# Fitting a nanobody to a bleomycin resistance protein

The surface this nanobody covers, on a bleomycin resistance protein from Alphaproteobacteria, consists mainly of the end of a helix and the loop that follows it. It offers nonpolar side chains, exposed backbone and an acidic group. All structures and changes in binding described here are predicted, not measured.

Target sequence: MSTLVPELDVRDLAGSLAFWCDGLGFRVAYARPEDGFAFLEREGAQVMLCRANGNWGTAALEPPLGRGINLQVTVAAIAPLLTRLDTLCWPLFRAPHEARYRVGSGEVTLRQFLVQDPDGYLLRFAQTITPGEPASSR

Starting nanobody: EVQLVESGGGLVQPGGSLTLSCAASGFTISGYNSAWYRQAPGKKRELVAGVLANGISNYMDSVKGRFTISRDNAKNSVYLQMNSLRAEDTAVYYCAAVNPSLGPRRYWGQGTLVTVSS

Predicted structure:
């Protein structure tokens, strides 16, 4: 289990589970339906969904939720996610694109897209294309 | 019977505007994700704009700032306002709707042709 796992308040847990599981390919690792709670996993990514009940509220919840945050999820391939989202008529926040990021003395190239969940939480799905290496890449 | 019926397509000059309409019958559009797709000759069908049941909308990059999707639940209809049209917007435009909670069935209209030409 990761040492940091986000817990997201959601307005409709059943609808969120349909999106995160059927749409994004997460699985429910465990749940407490009596508490409106589910723990999700995909490719090592872990996320908790909780029906909003005011317990951890810092302000009134106005969509889109999670303003100022994006959750990056590293995946082996983004194409299956794009296919699932298209089947759901689900618009992307940002279309697939390549992004290059400096990592210490090197650079990584990612192919990524962004999508919002039903409450507006922003997800960034990234597939590693080529670790940035000058002159001698393999 | 469940139907989506598009209207509003036609011939328009570059820089012009059109409003596409999609009227739903046999189901209530408010519970559905709705989208406009387009398909140009020899190209894959692509999602142009979508509006989710919860009201979140988004657009493909090439139409952002020019196109606006909206849903009118009282009229059971979805609209696409297209402004500043370009030749590359020429396509058959399709309305689609799905309720993921009711299963994978996605409903499609028959399409309406938009031609942007001088």

Residues are numbered sequentially along each chain, not by an antibody scheme. At the outset, the binder's Asn33, Tyr37 and Arg106 hydrogen-bond to the target's helix end, Asp86 to Leu88. The binder's Ala35, Leu47, Leu52 and Asn58 line the target loop, Cys89 to Phe93. Each candidate is made from, and compared with, the best design so far, called the current lead.

## Ala53Ser, Val98Ala and Pro100Ile

If Ala53Ser, Val98Ala and Pro100Ile go ahead, the starting design is predicted to be outperformed. In CDR3, the smaller Ala98 keeps valine's contacts with target Leu88 and Cys89, while Ile100 reaches beyond Leu88 to target Ala18. Binder Tyr37 also gains packing against target Asp86. Position 53 makes no lasting contact before or after. Wider nonpolar coverage plausibly helps, though no single substitution can be credited. All three are carried forward.

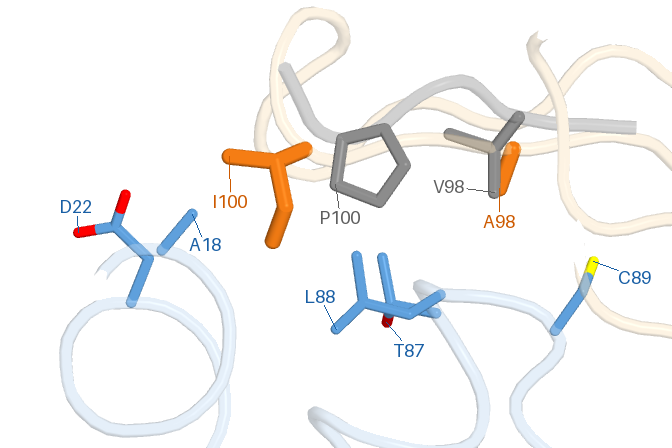
Val98Ala and Pro100Ile, with old side chains in gray, new ones in orange, and target Ala18, Asp22, Thr87, Leu88 and Cys89 in blue. Each close-up shows one of several predicted models, with close polar atoms joined by dashes; the description keeps to bonds found in a majority of the models.

## Ala98Val, Ile100Leu and Arg105Glu

With Ala98Val, Ile100Leu and Arg105Glu introduced, predicted affinity falls sharply. Val98 now only grazes target Thr87 and Cys89, and Leu100 keeps target Leu88 but loses Ala18. Glu105 gives up arginine's faint contact with target Thr87 and reverses a charge. Poorer CDR3 packing is a likely contributor, and the current lead stays.

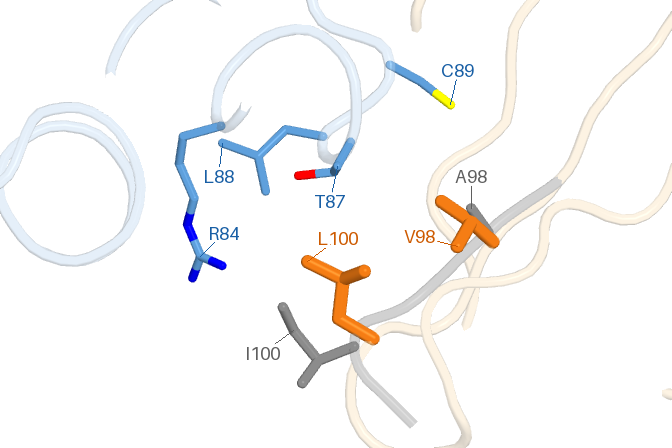
Ile100Leu and Ala98Val near target Arg84, Thr87, Leu88 and Cys89, with the old binder laid onto the new pose.

## Asn99Val

Modeled next is Asn99Val, which appears to impair binding. Both side chains merely brush target Leu88, so the contacts do not explain the loss. Asparagine is retained.

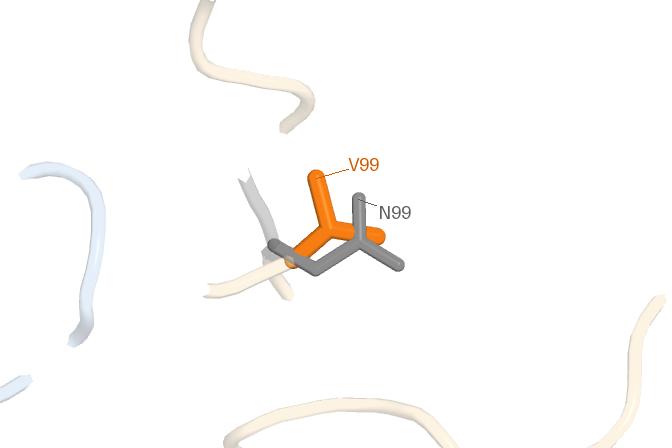
Asn99Val, with the old binder laid onto the new pose and no target residue near enough to draw.

## Asn54Ser and Arg106Lys

As a variant of the current lead, Asn54Ser with Arg106Lys is predicted to bind about equally well. Lysine, also positively charged, preserves the salt bridge and backbone hydrogen bond to target Asp86. Ser54 loses the hydrogen bond to the backbone of target Pro118 and only skims target Asp12.

The pose shifts, bringing binder Leu47, Ile56 and Asn58 against target Trp90, while binder Asn33, Tyr37 and Leu52 each lose a packing contact. These gains and losses may cancel. Neither substitution is adopted.

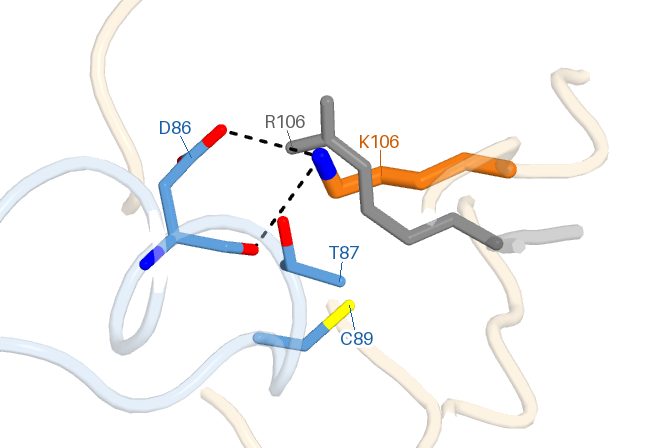
Arg106Lys beside target Asp86, Thr87 and Cys89.

## Ala35Trp and Arg106His

With Ala35Trp and Arg106His, the binder's predicted hold loosens greatly. No reliable pose emerges, so any explanation rests on the old contacts. Ala35 in CDR1 lies against target Cys89, where an indole ring probably cannot fit. Histidine, shorter than arginine and mostly neutral, is unlikely to sustain the salt bridge to target Asp86. The pair is dropped.

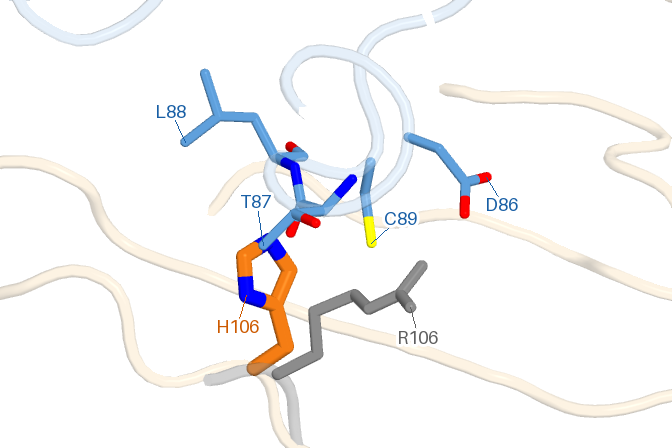
Arg106His laid onto the earlier pose, with target Asp86, Thr87, Leu88 and Cys89.

## Gly50Thr and Leu52Asp

If Gly50Thr and Leu52Asp are made, the current lead is expected to remain by far the better binder. In its CDR2, Gly50 lightly touches target Pro91, and Leu52 covers target Trp90 and Pro91. The candidate cannot be placed with confidence. Threonine may crowd the loop, and aspartate would set a charge against nonpolar rings.

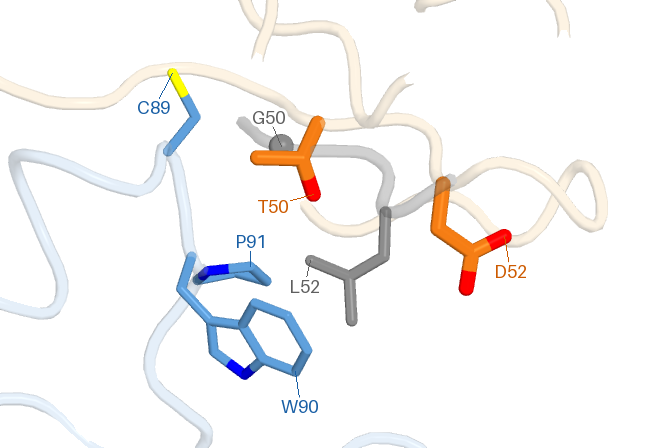
Leu52Asp and Gly50Thr beside target Cys89, Trp90 and Pro91.

## Ala96Val

Once Ala96Val is introduced, computed affinity drops steeply and the pose becomes uncertain. Ala96 makes only marginal contact with target Cys89, yet two extra methyl groups are poorly tolerated. A residue with little contact may still matter by leaving room for its neighbors. Alanine stays.

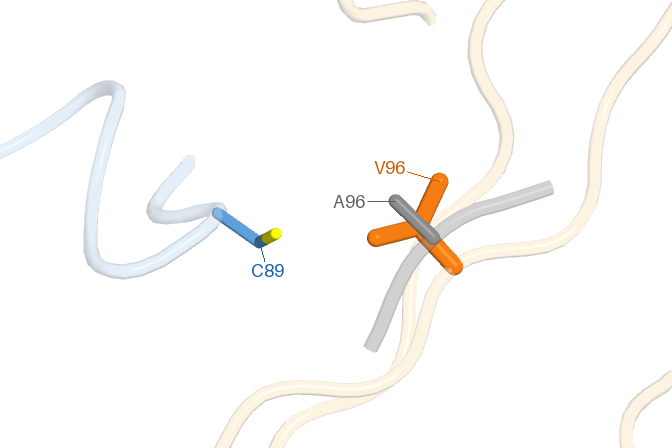
Ala96Val beside target Cys89.

## Ala98Leu and Arg106Asn

Here the model carries Ala98Leu and Arg106Asn, which appear to impair binding severely. No dependable complex is obtained. Leucine may overfill the space that Ala98 occupies against target Leu88 and Cys89, and neutral asparagine cannot form a salt bridge with target Asp86. Neither is kept.

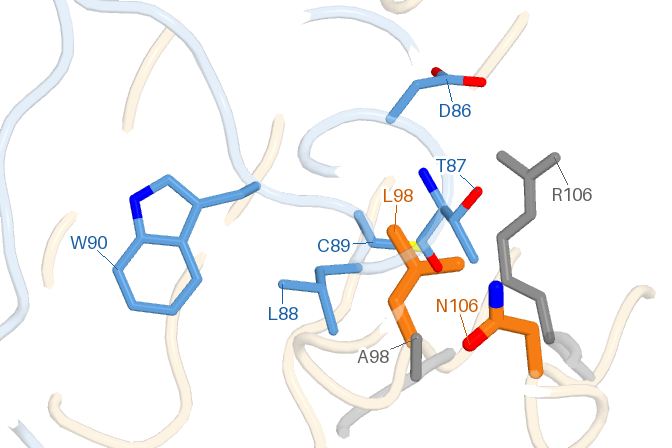
Arg106Asn and Ala98Leu laid onto the earlier pose, with target Asp86 through Trp90.

## Ala98Thr

The Ala98Thr variant is predicted to be a much weaker binder than the current lead. Where alanine nestles against target Leu88 and Cys89, threonine only grazes Thr87 and Cys89. The binder shifts, and its Tyr37 loses both packing and a backbone hydrogen bond to target Asp86. Binder Asn33 trades target Trp90 for Leu88, while binder Leu47 and Ile56 pick up Trp90. A branched, polar side chain seems to unseat the interface here, and Ala98 remains.

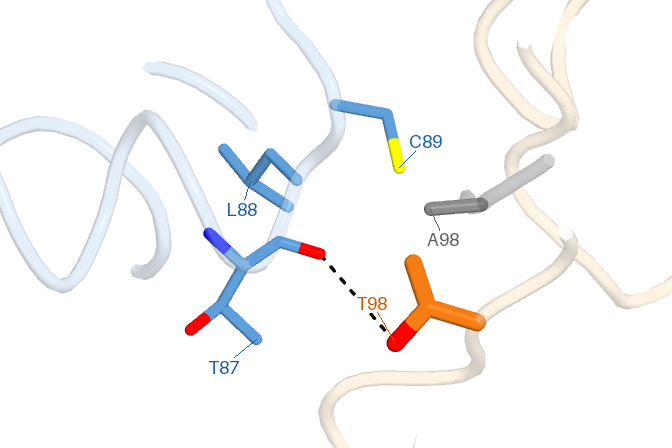
Ala98Thr beside target Thr87, Leu88 and Cys89.

## Ala35Leu, Asn58Ser and Ala97Val

With Ala35Leu, Asn58Ser and Ala97Val, the modeled grip slackens greatly, leaving no trustworthy pose. Both alanines lie near target Cys89, Ala35 packed against it and Ala97 just touching, so enlarging them may cause crowding. Serine may be too short to reproduce Asn58's packing on target Pro91 and its hydrogen bond to the backbone of Leu92. These effects cannot be separated, and the candidate is set aside.

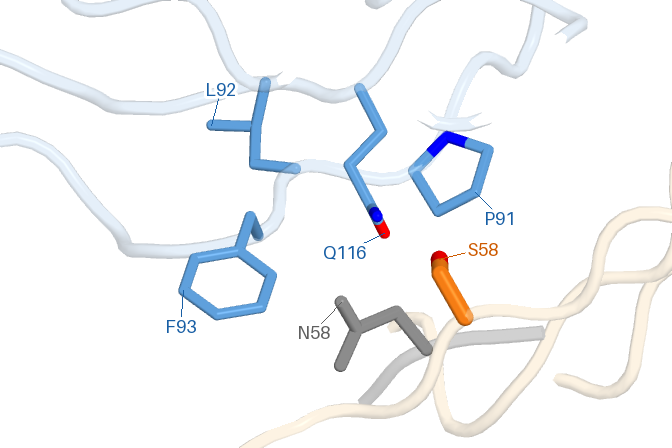
Asn58Ser beside target Pro91, Leu92, Phe93 and Gln116.

## Ser101Ala and Pro104Arg

If Ser101Ala and Pro104Arg go ahead, the current lead is predicted to be surpassed as a binder. The contacts at these sites do not show why: position 101 has no stable partner in either form, and arginine, like proline, only brushes target Arg84 and Thr87. Replacing proline might let CDR3 settle differently. Both substitutions are carried forward.

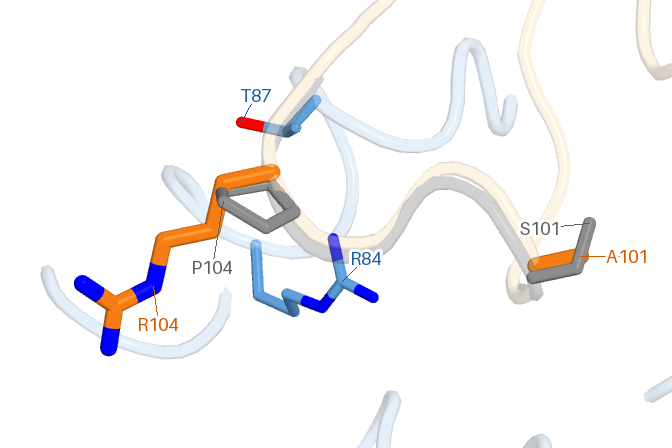
Pro104Arg and Ser101Ala with target Arg84 and Thr87.

## Gly50Asp, Leu52Phe and Asn58Ile

With Gly50Asp, Leu52Phe and Asn58Ile in place, predicted affinity falls a long way, and no convincing pose is found. In the current lead, Asn58 lies along target Pro91, Leu92 and Phe93 and hydrogen-bonds to Gln116, a bond that isoleucine's side chain cannot make. Asp50 would add charge and bulk beside target Pro91, and Phe52 may fit target Trp90 and Pro91 less well than leucine does. None is retained.

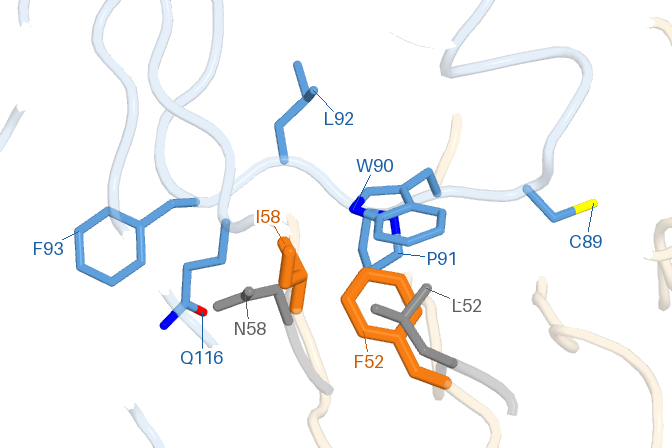
Asn58Ile and Leu52Phe laid onto the earlier pose, with target Cys89 through Phe93 and Gln116.

## Ala98Met and Ile100Phe

This model combines Ala98Met with Ile100Phe, and the pair appears to weaken binding. Met98 still meets target Leu88 and Cys89. Ile100 in the current lead contacts target Ala18, Phe19, Asp22 and Leu88, and Phe100 here keeps all but Phe19. Binder Ile56 gains contact with target Asp119, but binder Asn33 leaves target Trp90, and binder Tyr37 loses a hydrogen bond to target Asp86. The current lead stands.

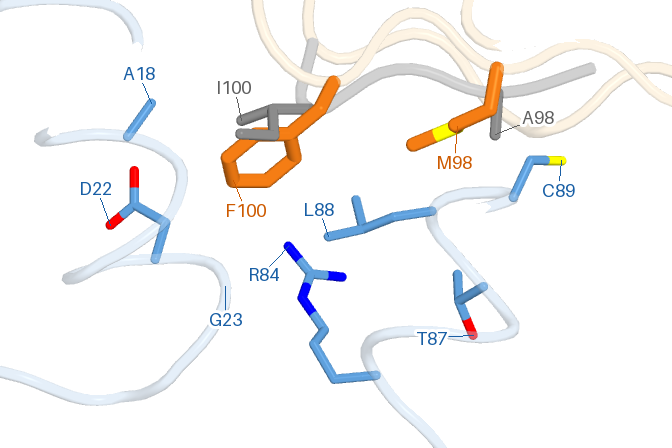
Ile100Phe and Ala98Met among target residues including Ala18, Asp22, Leu88 and Cys89.

## Ile100Phe

As a variant of the current lead, Ile100Phe alone is a stronger predicted binder. The ring keeps isoleucine's contacts with target Ala18, Phe19, Asp22 and Leu88 and adds Trp90. Its broad face probably fills this largely nonpolar patch more completely. The previous candidate differs from this one only by Met98, so methionine accounts for that loss, perhaps by keeping the ring from seating fully. Phe100 is carried forward.

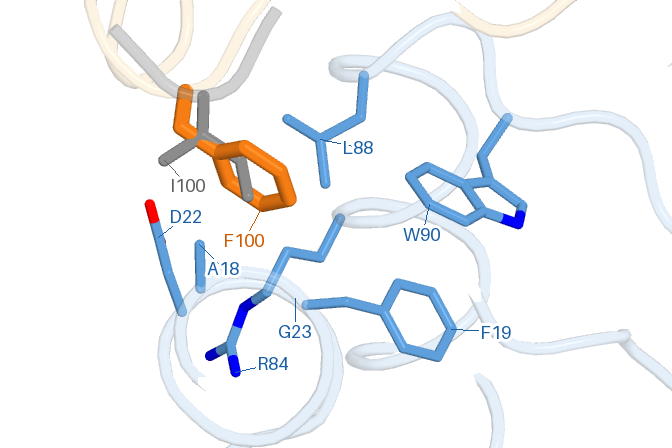
Ile100Phe among target residues including Ala18, Phe19, Asp22, Leu88 and Trp90.

## Ala98Thr and Phe100Glu

With Ala98Thr and Phe100Glu, the computed hold on the target becomes far looser, and the binder has no well-defined placement. Thr98 is already unfavorable on its own in an earlier lead. Glutamate would also remove the aromatic packing and bring a negative charge near target Asp22. Both are discarded.

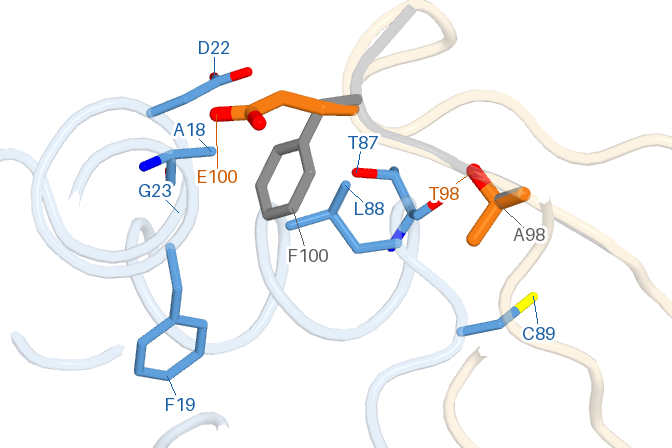
Phe100Glu and Ala98Thr laid onto the earlier pose, near target Ala18, Phe19, Asp22, Leu88 and Cys89.

## Gly50Arg

If Gly50Arg is made, the current lead is expected to stay much the better binder. The candidate yields no reliable pose. Glycine, having no side chain, probably lets target Pro91 approach closely, whereas a long, charged arginine would obstruct it.

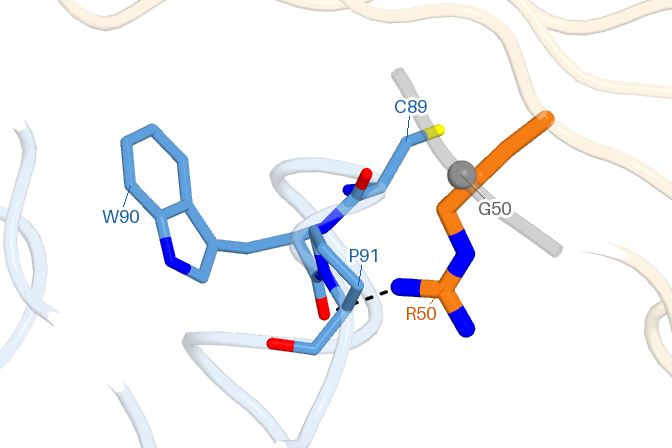
Gly50Arg beside target Cys89, Trp90 and Pro91.

## Ala35Met and Gly50Ile

With Ala35Met and Gly50Ile introduced, predicted affinity plunges, and the pose is again unresolved. The small residues facing target Cys89 and Pro91 both become large and nonpolar. This suggests that hydrophobic character cannot compensate for lack of room, and the current lead is kept.

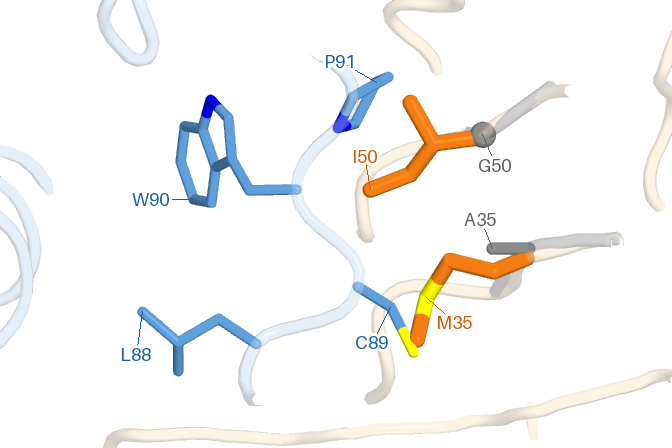
Gly50Ile and Ala35Met laid onto the earlier pose, with target Leu88, Cys89, Trp90 and Pro91.

## Ala53Ser, Val98Ala, Pro100Phe, Ser101Ala and Pro104Arg together

The best design overall carries these five substitutions. It is predicted to bind far better than the starting nanobody, and its interface is modeled with confidence.

Final nanobody: EVQLVESGGGLVQPGGSLTLSCAASGFTISGYNSAWYRQAPGKKRELVAGVLSNGISNYMDSVKGRFTISRDNAKNSVYLQMNSLRAEDTAVYYCAAANFALGRRRYWGQGTLVTVSS

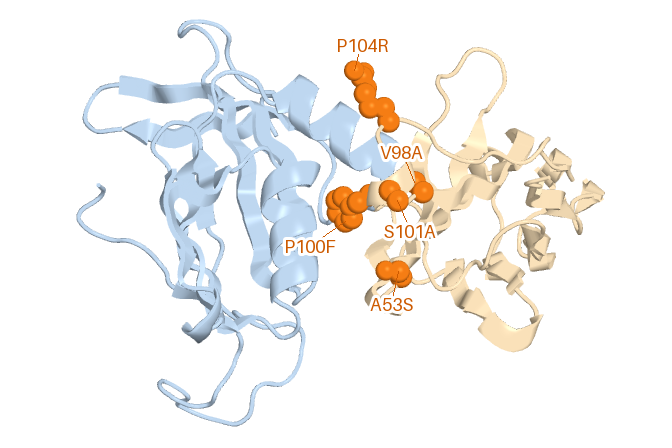
The final complex, with the target in pale blue, the binder in pale orange and side chains that differ from the start as orange spheres.

## What this target wants from a binder

The predictions favor a large aromatic side chain at binder position 100, spanning target Ala18, Phe19, Asp22, Leu88 and Trp90, together with alanine at 98 against target Leu88 and Cys89. Binder position 106 appears to suit a positive partner for target Asp86, either arginine or possibly lysine, while binder Asn33 and Tyr37 hydrogen-bond to the helix end.

Along the target loop, the favored design uses Leu47 and Leu52 for nonpolar packing and Asn58 to hydrogen-bond to target Gln116. Its Asp61 forms a salt bridge with target Arg94, and its Asn54 and Lys64 hydrogen-bond to the target backbone. Most of these roles are read from the structure and are not tested singly.

Above all, the predictions disfavor added bulk facing target Cys89 and Pro91. Single substitutions show this at binder positions 50, 96 and 98, and combined ones suggest it at 35 and 97. Valine at binder position 99 is also disfavored, as, less certainly, are acidic residues at 52 and 100 and loss of the charge at 106. The favored binder keeps its side chains small where the target loop comes close and places a broad ring on the nonpolar patch beside it.